The target is an archaeal metallochaperone, or possibly one domain of it, and the binder is a 124-residue nanobody.

Target sequence: MEERKVKLRIYGMTCDDCVRTVSRGLKNQEGVRDVKVSLKDGIGEVEFDPTKVSPEGLLKNKVFEKPSHYKATLMEQ

Starting nanobody: QVQLVESGGGLVQPGGSLRLSCAASGFTFSLYAMNWVRQPPGKGLEWVSGIDNDGDFITYADSVEGRFTIIRDNDKKMVYLQMTSLKTEDTAVYYCARERASEYFDVSGYFDVEGQGTQVTVSS

A model of the two together, with the target as the first chain:
């Protein structure tokens, strides 16, 4: 069991360039294996290795670090 | 053992004001968006308002915008709904909730309702 998926609420995305930026930022994080980001729903689905990163750790990705206007929050899974 | 405890409801006249409170425990409150949803008599749940983890992103249903204000206090693990200019249509049981990662299309699927709610009755 070295793979998990979570959905995150993502704020601040207003265009396709925003989606690419957020997706790329998440994909660059150690332990992240795949990312699917929906502009319309404001949701990011992240597949990751739970031994390397936690859902809380995904929220601290550089792409969400201030002064970025992108932010993510947890959802009840 | 997630707990969400709503309070502050009551009977008020149209045009009146009320402040609802929600006390949260059992999860890392400051990492979640919080929402108010309500259930009018004989109807399903409807979404009222949402606030992100810091208060940077706040949204309201059209029917309450300009009258209701959502507020959170991460230090006290509280979320509030300040209601003003109340209407009979605002009569409902009010719940606070986290968002749920769900494939369901309706409000009950999108929101993690844990508490008993608090009754707001607006009657002339």
């Amino acid at each position: 069991m070295e793979e998990r998926k979570v959905k995150l609420r993502i704020y601040g995305m207003t265009c396709d360039d925003c989606v690419r930026t957020v997706s790329r930022g998440l994909k660059n994080q150690e332990g992240v294996r795949d990312v699917k980001v929906s502009l319309k729903d404001g949701i990011g689905e992240v597949e990751f290795d739970p031994t390397k990163v936690s859902p809380e750790g995904l929220l601290k990705n550089k792409v969400f670090e201030k002064p970025s206007h992108y932010k993510a929050t947890l959802m009840e899974q | 053992q997630v707990q969400l405890v709503e309070s502050g409801g009551g009977l008020v006249q149209p045009g009146g004001s009320l402040r609802l409170s929600c006390a949260a425990s059992g999860f890392t409150f400051s990492l979640y968006a919080m929402n108010w949803v309500r259930q009018p008599p004989g109807k399903g749940l409807e979404w009222v308002s949402g606030i992100d983890n810091d208060g940077d992103f706040i949204t309201y249903a059209d029917s309450v915008e300009g009258r209701f204000t959502i507020i959170r206090d991460n230090d006290k693990k509280m979320v509030y709904l300040q209601m003003t200019s109340l209407k009979t249509e605002d009569t409902a049981v009010y719940y606070c909730a986290r968002e749920r990662a769900s494939e369901y299309f309706d409000v009950s699927g999108y929101f993690d309702v844990e508490g008993q709610g608090t009754q707001v009755t607006v009657s002339s």

The site spans target strands (including K7, R9, Y11, K71 and T73), loops (including D41 and L74 to Q77) and helical residues E56 and L59. Numbering runs sequentially along each chain, not by an antibody scheme. Everything said here about structures and binding comes from computed predictions, not measurements.

Each mutant makes one or more swaps in the template, the best design so far. Residues below belong to the nanobody unless marked as the target's.

## Mutant 1

Q: What does D54L do in CDR2, the second binding loop?

A: Predicted affinity is much lower. D54 forms a salt bridge with target K71, which uncharged leucine cannot replace. The mutant has no reliable pose, suggesting that this charge pair matters.

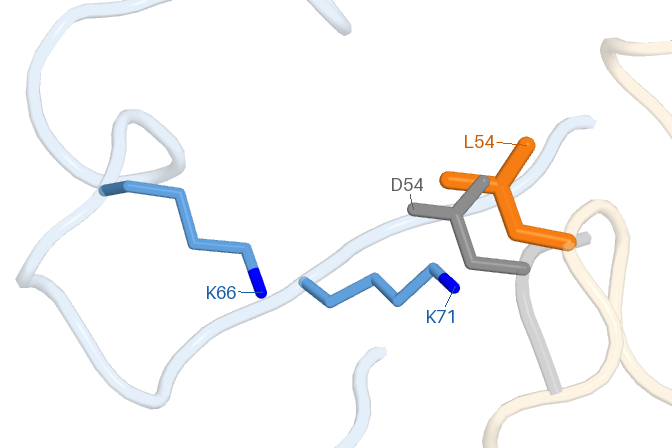
D54L near target K66 and K71, with the old side chain gray, the new one orange and target residues blue. Here and below, any dashes link polar atoms that lie close in one sampled model; the text counts only contacts that most of the models share.

## Mutant 2

Q: How does I58T, at the end of CDR2, fare?

A: It is predicted to bind much worse, with no convincing pose. I58 has no stable target contact, so contacts do not explain this. Isoleucine may support the loop's shape.

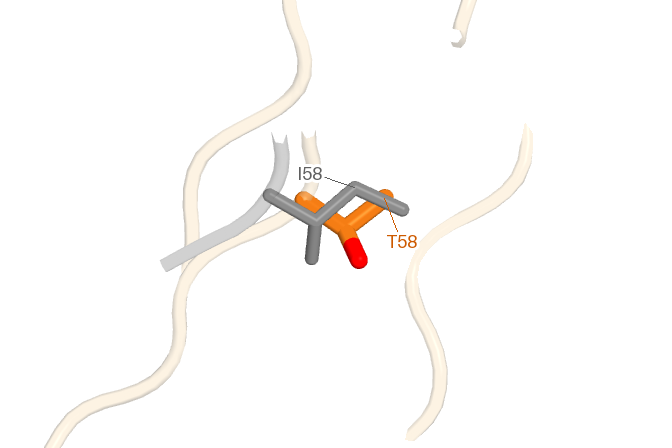
I58T, with no target residue close enough to draw.

## Mutant 3

Q: What follows from L31I+E103D, in CDR1 and CDR3?

A: Predicted affinity falls sharply, and the pose becomes uncertain. L31 rests against target E56, L59 and L74, sharing a backbone hydrogen bond with the last, while E103 only grazes target K7. Isoleucine's different branching might spoil the fit, but neither swap is tested alone.

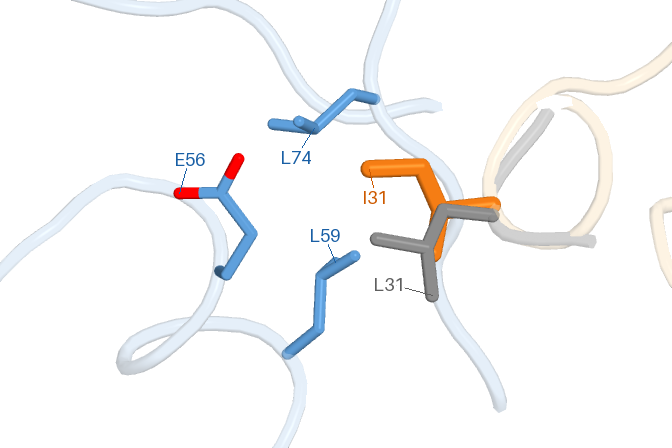
L31I beside target E56, L59 and L74.

## Mutant 4

Q: How does CDR1 respond to L31V+Y32L?

A: The mutant is predicted to bind much worse and cannot be placed reliably. L31 and Y32 together cover target E56, L59, L74 and M75. Smaller side chains may leave this largely hydrophobic patch poorly filled, though their separate effects are unknown.

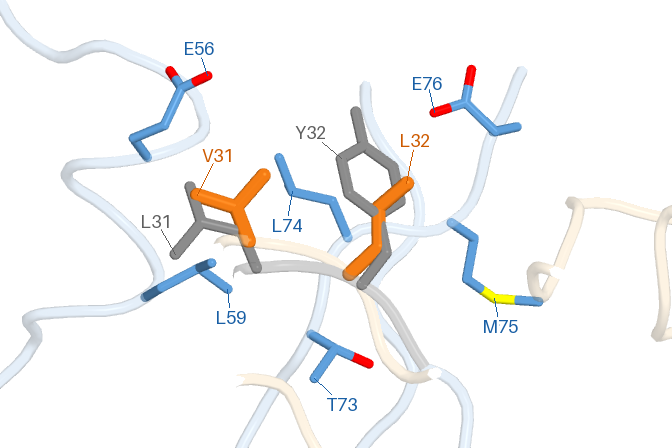
L31V+Y32L with target E56, L59 and T73 to E76.

## Mutant 5

Q: What happens with G109F in CDR3?

A: Predicted affinity is much higher, and this becomes the template. Glycine makes no lasting contact, whereas phenylalanine lies against target R9 and M75, probably burying their long side chains under its ring. Elsewhere, D56 gains packing with target K71 and R100 with target E76, while A101 trades target Q77 for M75.

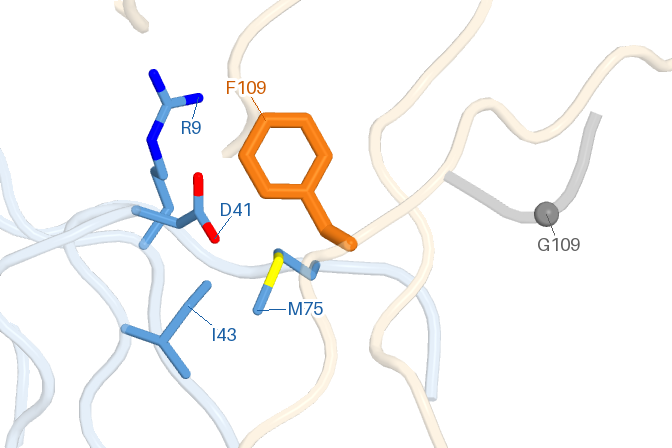
G109F with target R9, D41, I43 and M75, the old binder laid onto the mutant's pose.

## Mutant 6

Q: Does S108A, next door in CDR3, change anything?

A: Predicted affinity is about the same, and the template stays. Alanine still touches target D41 but loses serine's hydrogen bond to it, so that bond seems to add little.

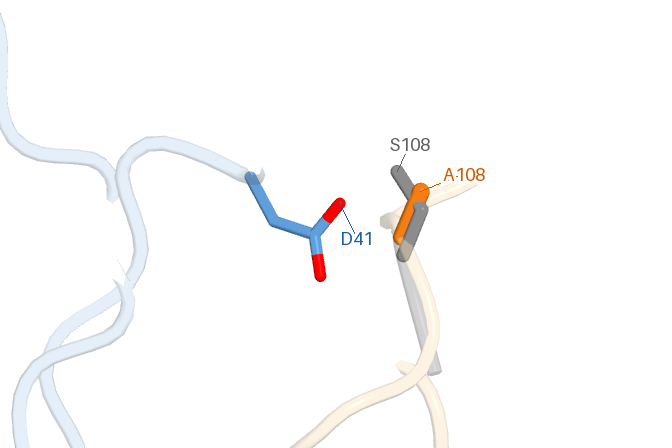
S108A beside target D41.

## Mutant 7

Q: What is the effect of D52M+E99R, in CDR2 and CDR3?

A: The pair is predicted to bind much worse, with no dependable pose. It removes the salt bridges from D52 to target K71 and from E99 to target R9. The new arginine may also repel target R9, although either swap could be responsible.

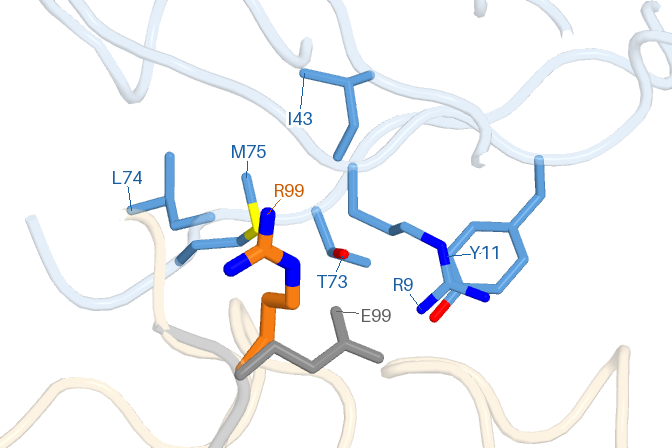
E99R laid onto the template's pose, near target R9, Y11, I43 and M75.

## Mutant 8

Q: How does F109Q in CDR3 compare with the template?

A: Its predicted affinity is lower. Polar glutamine does not keep the ring's contacts with target R9 and M75, and other losses include R98's salt bridge to target E76. Together with the glycine result, this suggests a preference for a large nonpolar side chain.

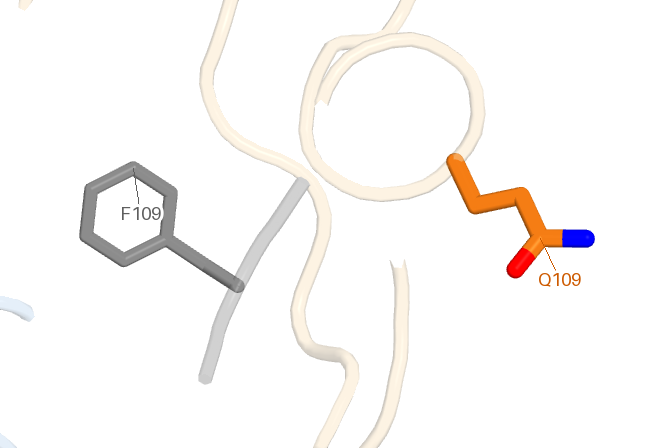
F109Q, with the old binder laid onto the mutant's pose and no target residue near enough to draw.

## Mutant 9

Q: What does S108P do in CDR3?

A: It is predicted to bind better and becomes the template. Proline keeps contact with target D41 without the hydrogen bond, and F105 gains packing against target I43. Since alanine makes no difference here, proline probably helps by stiffening the loop.

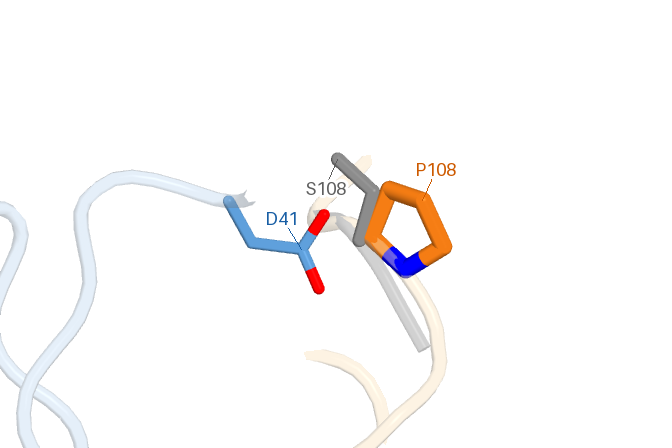
S108P next to target D41.

## Mutant 10

Q: How does A33R in CDR1 fare?

A: Predicted affinity is lower. Alanine only brushes target Y11, T73 and L74, while arginine reaches target R9, bringing like charges together. Repulsion plausibly outweighs the contacts gained elsewhere, and D56 also loses its packing with target K71.

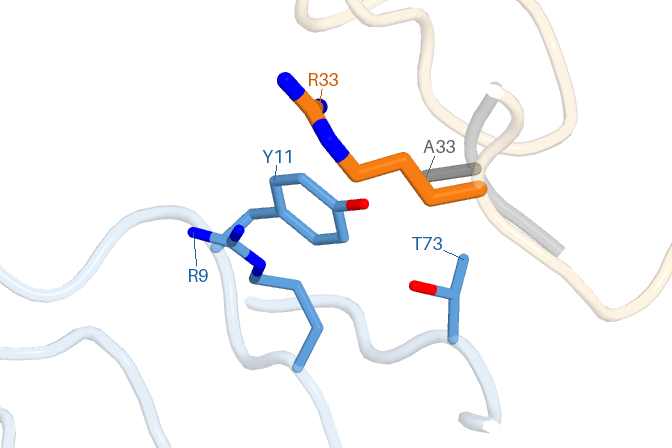
A33R with target R9, Y11 and T73.

## Mutant 11

Q: What comes of R98L, at the base of CDR3?

A: Predicted binding is essentially unchanged, so R98 stays. Leucine preserves the packing against target E76 but not the salt bridge. That bridge may be dispensable, or offset by new backbone hydrogen bonds from V107 and P108 to target K7.

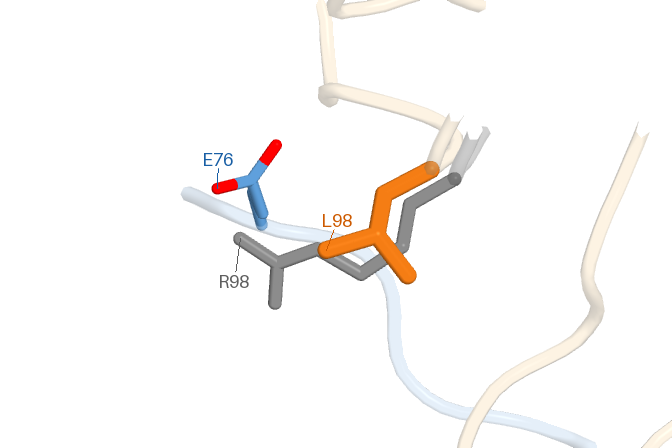
R98L beside target E76.

## Mutant 12

Q: What about D52W+S102V, in CDR2 and CDR3?

A: Predicted affinity is far lower, and no trustworthy pose emerges. D52 sits against target Y11 and pairs with target K71, where bulky, neutral tryptophan may fit badly. S102 has a backbone hydrogen bond to target K7. Suspicion falls on D52W, but no mutant isolates it.

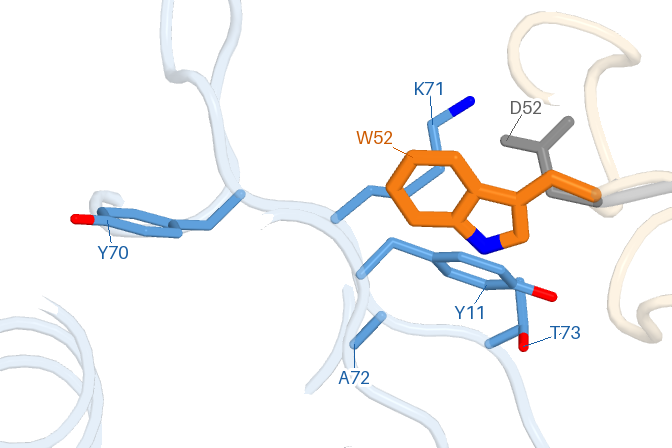
D52W laid onto the template's pose, near target Y11 and Y70 to T73.

## Mutant 13

Q: How does Y104S, in the middle of CDR3, perform?

A: It is predicted to bind worse. The backbone hydrogen bond to target K7 survives and neighbours even gain contacts, so the interface offers no clear explanation. Tyrosine might brace the loop internally.

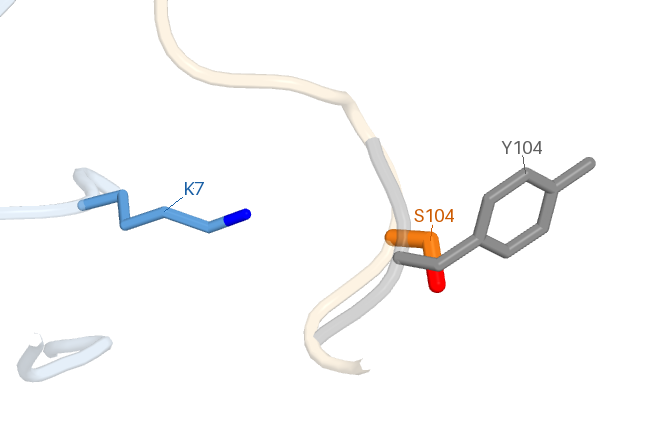
Y104S near target K7.

## Mutant 14

Q: What does A101K in CDR3 bring?

A: Predicted affinity is much lower, with no reliable placement. Alanine nestles against target K7 and M75 while its backbone bonds to that of target E76. Lysine probably crowds this spot and adds positive charge beside target K7.

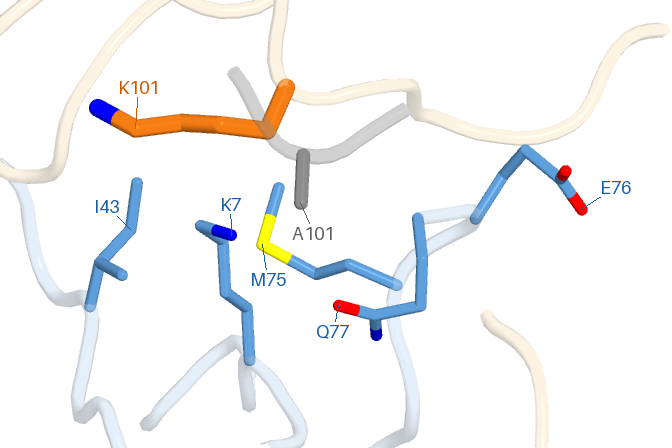
A101K among target K7, I43, M75, E76 and Q77.

## Mutant 15

Q: What results from Y32W+R100K, in CDR1 and CDR3?

A: This mutant is predicted to bind better and becomes the template. Tryptophan keeps tyrosine's contacts with target L74 and M75 and extends to target E76. K100 still touches target E76 but lacks arginine's salt bridge. A backbone hydrogen bond to target K7 shifts from Y104 to E103, and E99 loses contact with target M75. The broader ring may explain the gain, but the swaps cannot be credited separately.

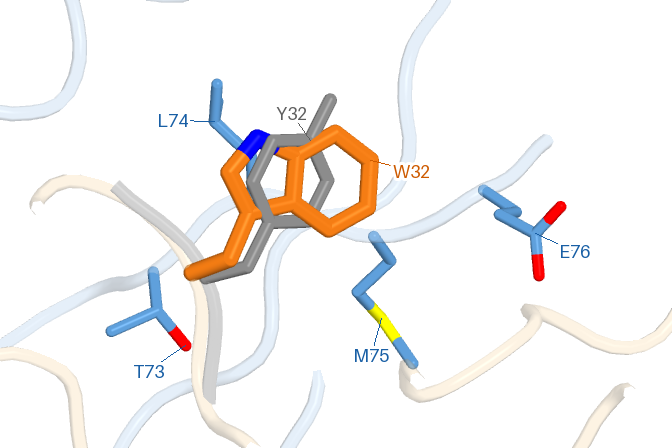
Y32W with target T73, L74, M75 and E76.

## Mutant 16

Q: Does K100H in CDR3 make a difference?

A: Predicted affinity stays level, and the template keeps lysine. Histidine holds the contact with target E76 and adds target Q77, apparently to little effect.

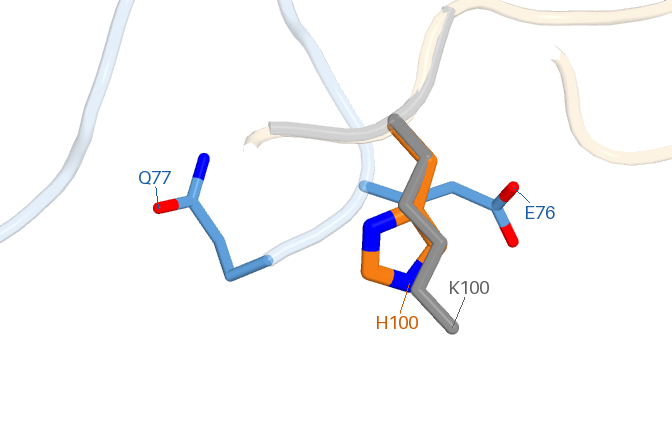
K100H beside target E76 and Q77.

## Mutant 17

Q: How does D106E in CDR3 compare?

A: It is predicted to bind about equally well and is not kept. Aspartate skims target K40 and D41, and glutamate only the latter. Such a peripheral position seems to accept either acid.

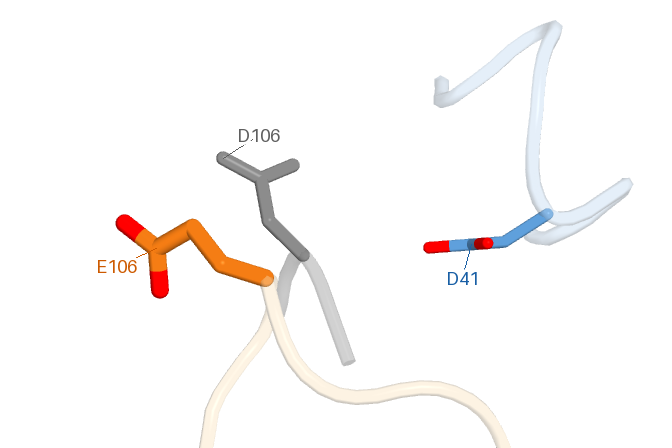
D106E near target D41.

## Mutant 18

Q: What happens with S102D in CDR3?

A: Predicted affinity hardly moves, so serine stays. Both residues make a backbone hydrogen bond to target K7, which probably depends little on the side chain.

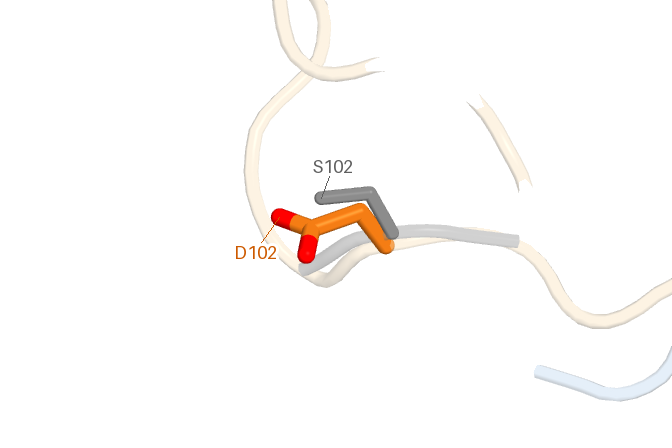
S102D, with no target residue within drawing range.

## Mutant 19

Q: What is the effect of P108A in CDR3?

A: The mutant is predicted to bind worse. Both residues only graze target D41, though D56 loses its packing with target K71. The result fits the idea that proline acts through loop shape more than direct contact.

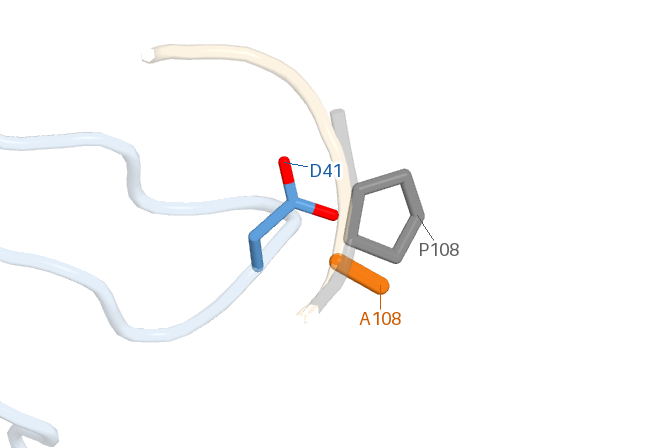
P108A beside target D41.

## The overall best design

Mutant 15 ranks highest. It carries Y32W+R100K+S108P+G109F, has a confidently modelled interface and is predicted to bind much better than the start.

Its sequence: QVQLVESGGGLVQPGGSLRLSCAASGFTFSLWAMNWVRQPPGKGLEWVSGIDNDGDFITYADSVEGRFTIIRDNDKKMVYLQMTSLKTEDTAVYYCAREKASEYFDVPFYFDVEGQGTQVTVSS

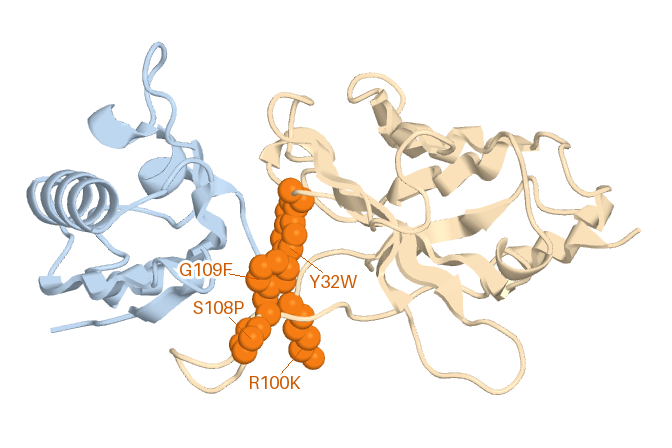
The whole final complex, with the target pale blue, the binder pale orange and side chains that differ from the start as orange spheres.

## What this target wants

The predictions favor acids facing the target's basic residues: D52, D54 and D56 around target K71, and E99 against target R9. Of these, only D54 is tested alone. They also favor large nonpolar side chains around target L74 and M75: leucine at binder position 31, an aromatic ring at 32 and, most clearly, phenylalanine at 109.

CDR3 does best with a small residue at 101 and proline at 108. I58 and Y104 are worth keeping, although contacts do not show why. Positions 98, 100, 102 and 106 tolerate the single swaps tried.

The predictions argue against adding positive charge near target K7 or R9, removing acids around target K71, and shrinking the side chains that cover the hydrophobic patch.